# Editing a nanobody against ArdR

The target is the bacterial antirestriction protein ArdR.

Target sequence: MQFKKKIADEFRQNERPDLKGGVVVIFENEVSGWMNELRDPQHWEPGCVAIDENNKMWLAVGGNPYDGAMEWRKIPEARIARK

Starting nanobody, numbered sequentially along the chain: QVQLQESGGGLVQAGGSLRLSCAASGSIDDRYVMGWYRQAPGKEREFVAGIRWSGSTKYADSVKGRFTISRDNAKNTVYLQMNSLKPEDTAVYYCAVGRGWGLFSEGGTIAFNVYWGQGTQVTVSS

Folding the sequences together gives this model.
Amino acid sequence: MQFKKKIADEFRQNERPDLKGGVVVIFENEVSGWMNELRDPQHWEPGCVAIDENNKMWLAVGGNPYDGAMEWRKIPEARIARK
Amino acid sequence: QVQLQESGGGLVQAGGSLRLSCAASGSIDDRYVMGWYRQAPGKEREFVAGIRWSGSTKYADSVKGRFTISRDNAKNTVYLQMNSLKPEDTAVYYCAVGRGWGLFSEGGTIAFNVYWGQGTQVTVSS
Repeated sequence: MQFKKKIADEFRQNERPDLKGGVVVIFENEVSGWMNELRDPQHWEPGCVAIDENNKMWLAVGGNPYDGAMEWRKIPEARIARK
Repeated sequence: QVQLQESGGGLVQAGGSLRLSCAASGSIDDRYVMGWYRQAPGKEREFVAGIRWSGSTKYADSVKGRFTISRDNAKNTVYLQMNSLKPEDTAVYYCAVGRGWGLFSEGGTIAFNVYWGQGTQVTVSS
């Protein structure tokens, strides 16, 4: 998961700084695409990870590689609530 | 590492039919989606039809009922049967092969692992 954050950051900074916000989609440590907002799990194969600018992550789960995933499942993150 | 060879384009009168073919060579497996896009002069490239290895299909609304996509998995070949052609169907048609349907989304989605053909011209005269 931490390695995928580095890949997403490098994509946003070096490859496509013109693409603001949204999510970077990664499969097996390669960028597979980008969406302006999280949607359409069926367009991506299970095992893809979507990462937004705040490093929130979702895993594409269910379905199969041939028909795509059934849903984006949020990956738990350590959260430090203050105030 | 995937190469695409399109064929079947040409000139046809309105109401006529054409069948496009696209043969893929290289490392193609059953996880790839195959399909067709088109681009008319002065317009953005748009999705036409796509088909998964399983035979599941998706069509643009503008071609539903007139176009039929099919594939021969043994030959890694996708076909587009175009019936009831209209002048508005005039465009360069591009074969596309990739993983997932990201290209088929509304604006705001970009997929990077897509292979494109060189395009074949379809011209429908009135």

All structures and binding outcomes here are computed predictions, with no experimental measurement behind them.

## Candidate 1

Q: Gly102, in the nanobody's CDR3 loop, only grazes the target's His43. What does G102A do?

A: It is predicted to improve binding and becomes the current lead. Ala102 forms a backbone-to-backbone hydrogen bond with His43 and rests against the target's Trp44. The methyl group probably fills a small space and steadies the loop.

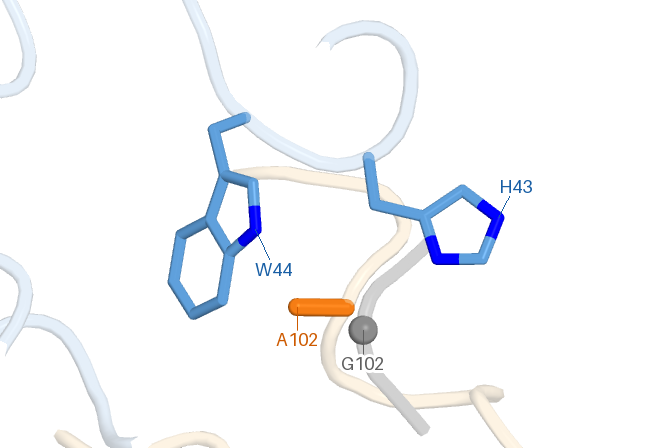
G102A beside the target's His43 and Trp44, with the old side chain in gray, the new one in orange and target residues in blue. Dashes in these pictures mark polar contacts in a single prediction; the text goes by what most predictions agree on, which may be fewer bonds.

## Candidate 2

Q: Ile110 in CDR3 lies against the target's Leu19 and Trp34 and pairs with Trp34 through the backbone. How does I110T fare?

A: This candidate is expected to be a weaker binder than the current lead. Thr110 keeps the backbone bond but loses the side-chain packing, probably because it is too short and polar for this hydrophobic patch.

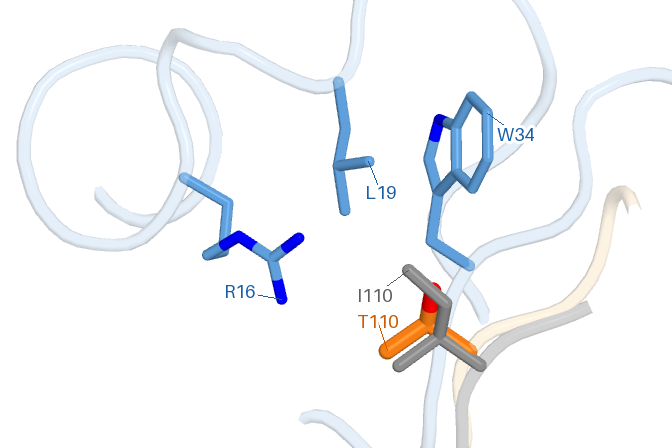
I110T with the target's Arg16, Leu19 and Trp34.

## Candidate 3

Q: Asn113 in CDR3 hydrogen-bonds to the backbone of the target's Val31. What follows from N113Y?

A: Predicted binding weakens. Tyr113 leans on the target's Glu30 and Val31, but the hydrogen bond is gone. This strand edge seems to suit a small polar partner better than a ring.

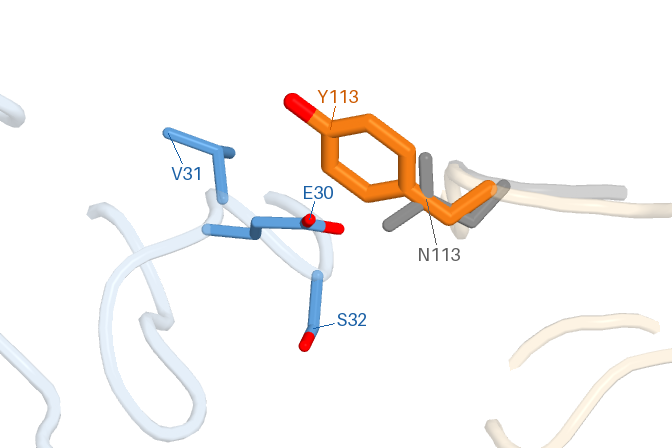
N113Y with the target's Glu30, Val31 and Ser32.

## Candidate 4

Q: Trp101 in CDR3 sits against the target's His43, and their backbones share a hydrogen bond. What happens with W101P?

A: The edit is predicted to impair binding severely. Pro101 touches the target's His43 and Trp44 but makes no backbone bond. Proline lacks an amide hydrogen and restricts the chain's shape, and either could add to the cost of removing the large ring.

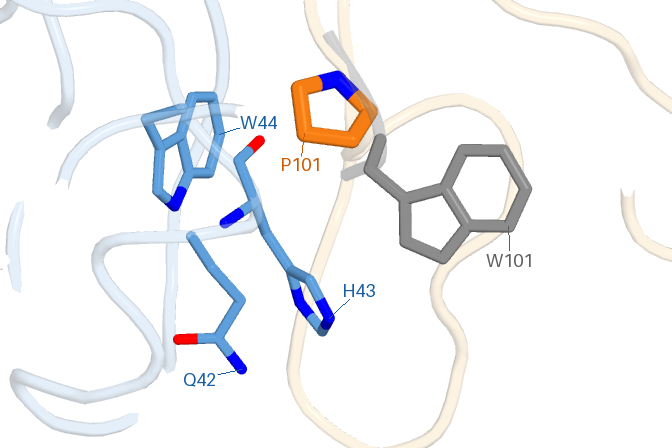
W101P with the target's Gln42, His43 and Trp44.

## Candidate 5

Q: Asp30 in CDR1 contacts the target's Tyr66. How does D30F compare with the current lead?

A: Predicted binding is about the same, so the edit is not kept. Phe30 reaches the target's Pro65 as well as Tyr66, while the nanobody's Arg31 loses a salt bridge to the target's Glu45. The extra nonpolar surface brings no apparent net benefit.

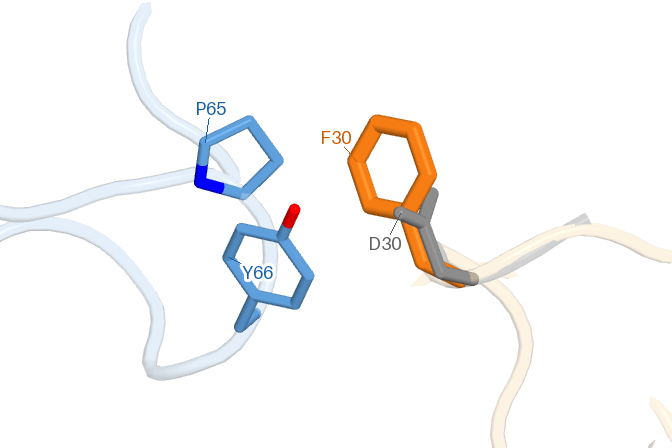
D30F with the target's Pro65 and Tyr66.

## Candidate 6

Q: Ala102 in CDR3 has a backbone bond to the target's His43 and touches Trp44. What does A102S do?

A: A weaker binder is expected. Ser102 still meets Trp44, but the bond to His43 disappears. A hydroxyl may be less at home than a plain methyl beside this aromatic ring.

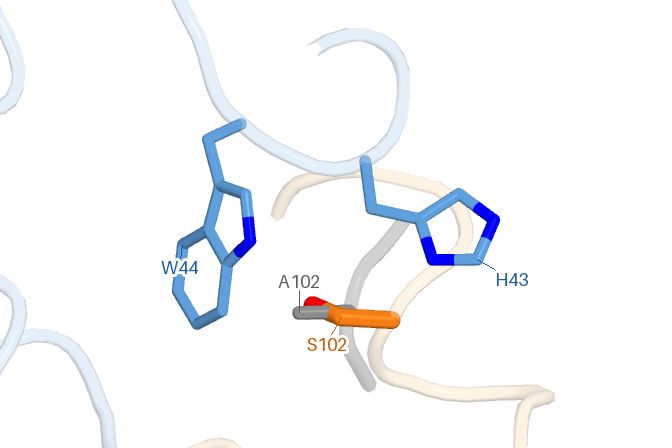
A102S with the target's His43 and Trp44.

## Candidate 7

Q: Ala111 in CDR3 makes only faint contact with the target's Ser32 and Gly33. What comes of A111Y?

A: The edit is predicted to impair binding. Despite its size, Tyr111 merely brushes those residues and the target's Trp44. The contacts give no clear explanation, though extra bulk may sit awkwardly between neighbours that pair with the target's strand.

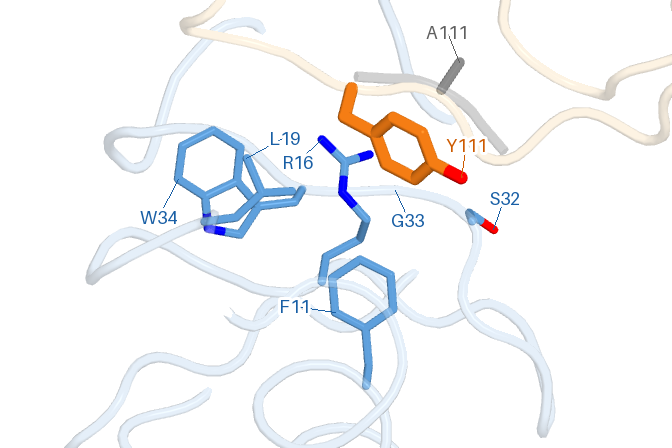
A111Y amid target residues including Ser32, Gly33 and Trp34.

## Candidate 8

Q: The backbone of Gly108 in CDR3 hydrogen-bonds to the target's Asn36 and Arg39. How does G108D fare?

A: It is expected to be a weaker binder. Asp108 keeps those bonds and adds packing and a hydrogen bond with Asn36, but the nanobody's Gly107 loses its backbone bond to Arg39. This stretch may need glycine's freedom to bend.

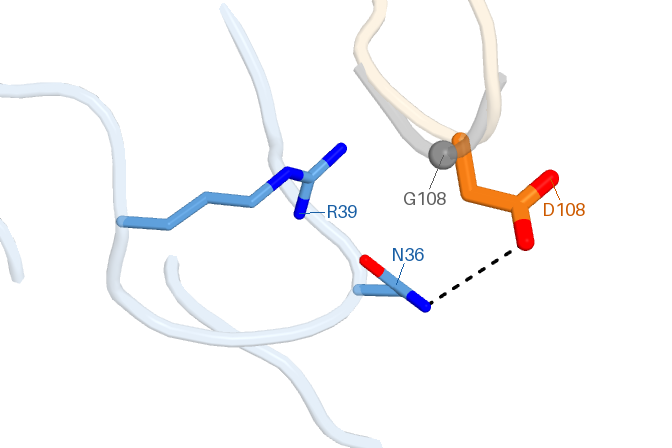
G108D with the target's Asn36 and Arg39.

## Candidate 9

Q: Phe112 in CDR3 rests on the target's Phe11 and Val31 and pairs with the backbone of Ser32. What is the effect of F112T?

A: Binding is predicted to be essentially unchanged, and the current lead stays. Thr112 retains the backbone pairing, touches Phe11 and Ser32, and adds hydrogen bonds to the backbones of Val31 and Ser32. These polar contacts plausibly make up for the missing ring.

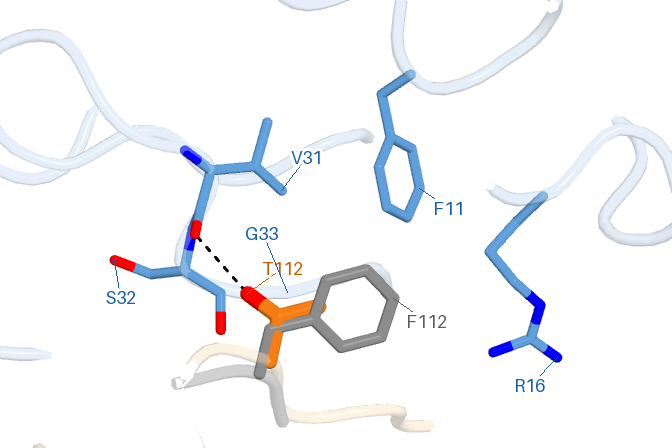
F112T amid target residues including Phe11, Val31 and Ser32.

## Candidate 10

Q: Ala111 in CDR3 skims the target's Ser32 and Gly33. What happens with A111N?

A: Predicted binding declines. Asn111 contacts the target's Trp44, while the nanobody's Asn113 switches its hydrogen bond from the backbone of the target's Val31 to Ser32. Taken with the tyrosine result, this suggests that position 111 is best left small.

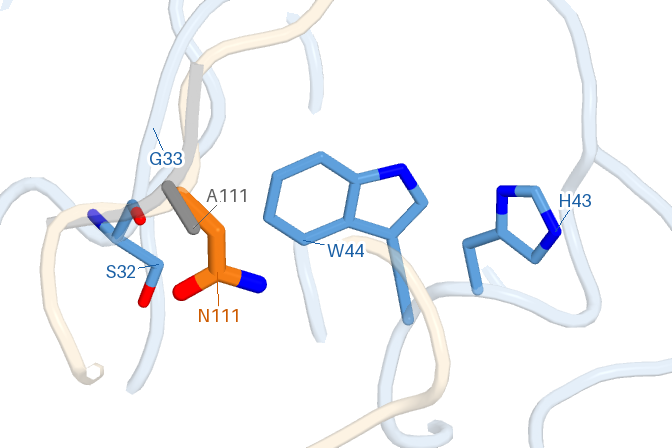
A111N with the target's Ser32, Gly33, His43 and Trp44.

## Candidate 11

Q: Arg99 in CDR3 forms a salt bridge with the target's Glu45. What does R99E do?

A: This candidate is expected to be a far weaker binder. Glu99 has only a glancing contact with the target's Ser32, and the nanobody's Arg31 comes away from the target's Pro65. Reversing the charge removes the salt bridge and probably repels Glu45.

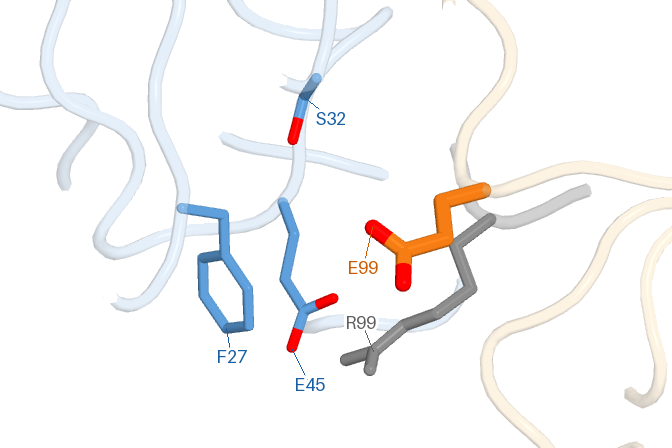
R99E with the target's Phe27, Ser32 and Glu45.

## Candidate 12

Q: Ile110 in CDR3 covers the target's Leu19 and Trp34 and shares a backbone bond with the latter. How does I110S compare?

A: It is predicted to impair binding greatly. The complex cannot be modelled reliably, so no new contacts can be described. Serine offers even less nonpolar surface than threonine, and the steeper decline suggests that this is a hydrophobic anchor.

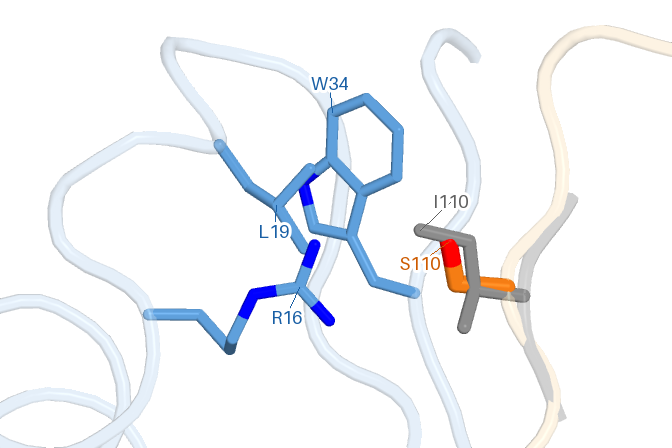
I110S with the target's Arg16, Leu19 and Trp34.

## Candidate 13

Q: In the current lead, Arg31 in CDR1 forms a salt bridge with the target's Glu45 and lies along Pro65. What follows from R31G?

A: The result is expected to be a weaker binder. Gly31 has no consistent contact with the target. Giving up both the charge and the long side chain is the likely cause.

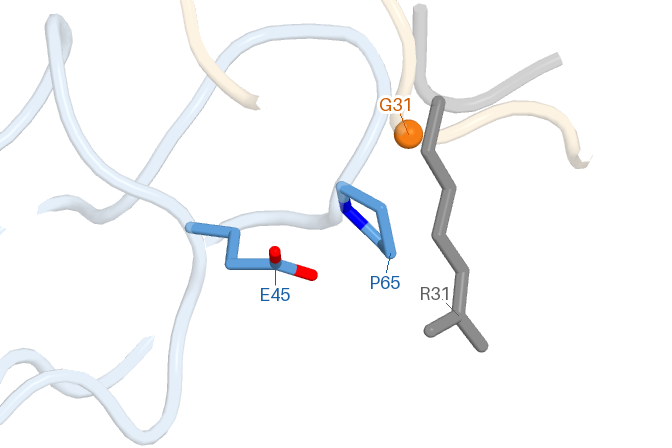
R31G with the target's Glu45 and Pro65.

## Candidate 14

Q: Trp101 in CDR3 meets the target's His43 through both packing and a backbone bond. What comes of W101S?

A: Predicted binding falls. Ser101 preserves the backbone bond and adds a hydrogen bond to the backbone of the target's Gln42, but no longer covers His43. The ring therefore seems to matter, and the retained bond may explain why serine costs less than proline.

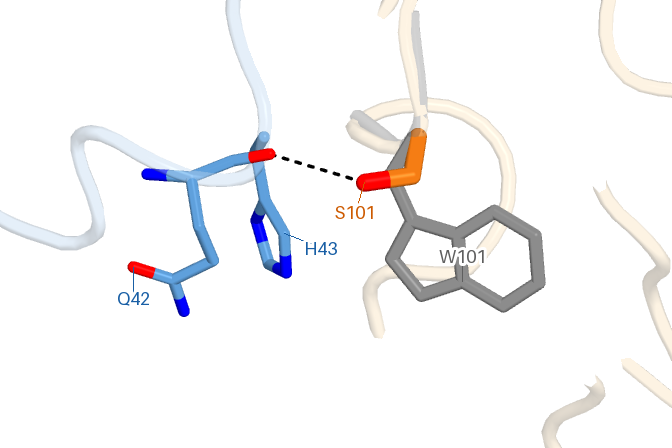
W101S with the target's Gln42 and His43.

## Candidate 15

Q: Arg31 in CDR1 pairs with the charge of the target's Glu45 and touches Pro65. How does R31Q fare?

A: The edit is predicted to impair binding. Gln31 keeps the Pro65 contact but cannot form a salt bridge. Packing alone appears insufficient, and arginine's charge or reach probably contributes.

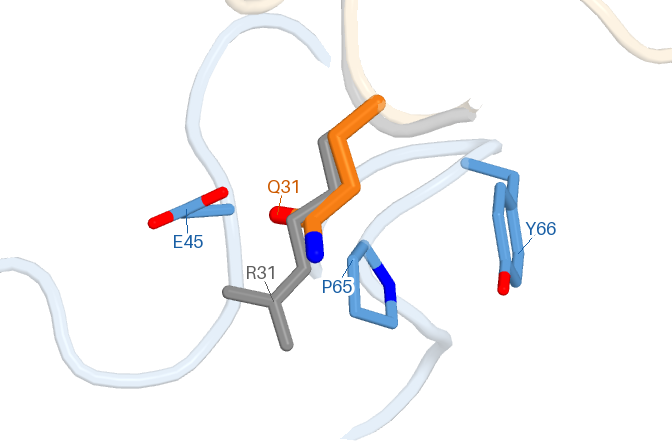
R31Q with the target's Glu45, Pro65 and Tyr66.

## Candidate 16

Q: Asp30 in CDR1 sits next to the target's Tyr66. What does D30S do?

A: This candidate is expected to be a stronger binder and becomes the current lead, carrying G102A + D30S. Ser30 still touches Tyr66, and the contacts do not explain the gain. The nanobody's Arg31 even loses its salt bridge to the target's Glu45, as it did with Phe30, so that particular pairing seems dispensable.

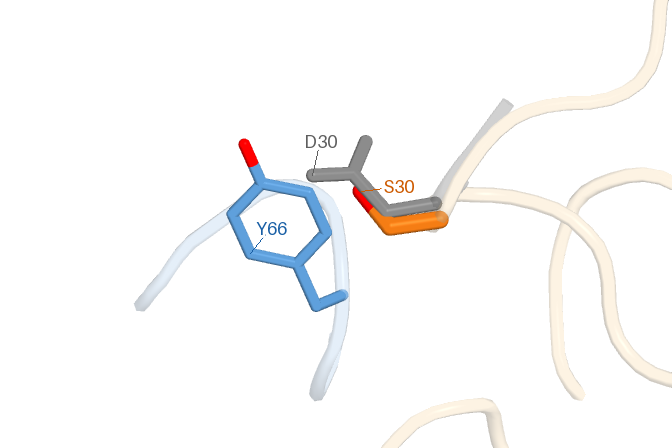
D30S with the target's Tyr66.

## Candidate 17

Q: Ala102 in CDR3 now nestles against the target's His43 and Trp44, with its backbone bonded to His43. What happens with A102L?

A: A much weaker binder is predicted. Leu102 scarcely meets His43, losing both the backbone bond and the Trp44 contact. The nanobody's Ser105 and Asn113 also lose hydrogen bonds to the target's His43 and Glu30, respectively. Leucine probably overfills a space suited to a methyl group and displaces the loop.

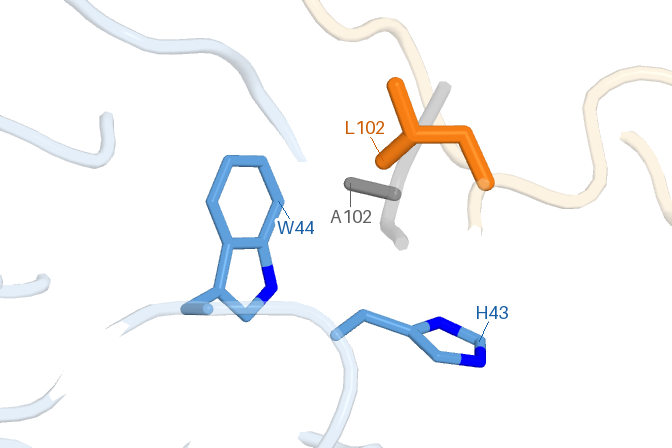
A102L with the target's His43 and Trp44.

## Candidate 18

Q: Gly100 in CDR3 has only slight contact with the target's His43. What is the effect of G100H?

A: It is predicted to improve binding and becomes the current lead. His100 fits against the target's Phe27, Trp44 and Glu45 and hydrogen-bonds to Ser32. The nanobody's Arg52, in CDR2, also gains a bond to the backbone of the target's Gln42. Histidine likely fills a vacant pocket, offering a flat ring to the aromatic residues and a polar nitrogen to the serine.

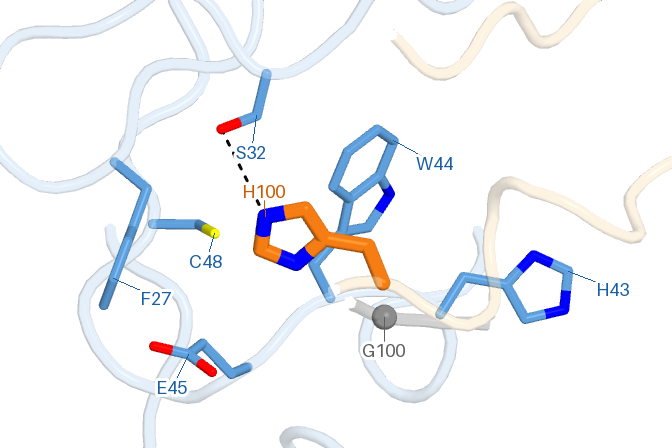
G100H amid target residues including Phe27, Ser32, Trp44 and Glu45.

## The final design

The best design overall carries D30S + G100H + G102A. It is expected to be a far stronger binder than the starting nanobody, and its interface is modelled with confidence.

Final sequence: QVQLQESGGGLVQAGGSLRLSCAASGSIDSRYVMGWYRQAPGKEREFVAGIRWSGSTKYADSVKGRFTISRDNAKNTVYLQMNSLKPEDTAVYYCAVGRHWALFSEGGTIAFNVYWGQGTQVTVSS

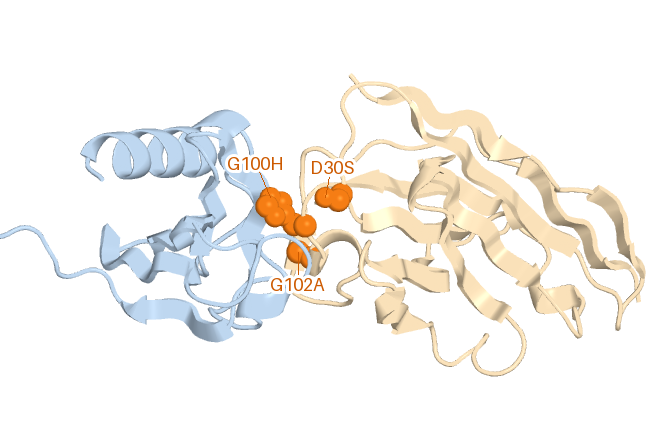
The whole final complex, with the target in pale blue, the nanobody in pale orange and the side chains that differ from the start as orange spheres.

## What ArdR wants from a binder

The predictions favor an interface carried mainly by CDR3. Nanobody positions 108, 110 and 112 make backbone bonds with the target's Asn36, Trp34 and Ser32. Along this stretch, the preferred residues are a flexible glycine at 108, a hydrophobic isoleucine at 110 over the target's Leu19 and Trp34, a small alanine at 111 and a hydrogen-bonding asparagine at 113. Position 112 accepts either phenylalanine or threonine.

Around the target's His43, Trp44 and Glu45, the models prefer a positive arginine at nanobody position 99, a pocket-filling histidine at 100, a broad tryptophan at 101 and a compact alanine at 102. In CDR1, they favor serine at 30 and arginine at 31, beside the target's Pro65 and Tyr66.

The predictions argue against a negative charge at 99, proline or serine at 101, bulk or a hydroxyl at 102, small polar residues at 110, and larger side chains at 108, 111 or 113. Added contacts are not enough for stronger predicted binding, especially when they come at the expense of existing backbone bonds or hydrophobic packing.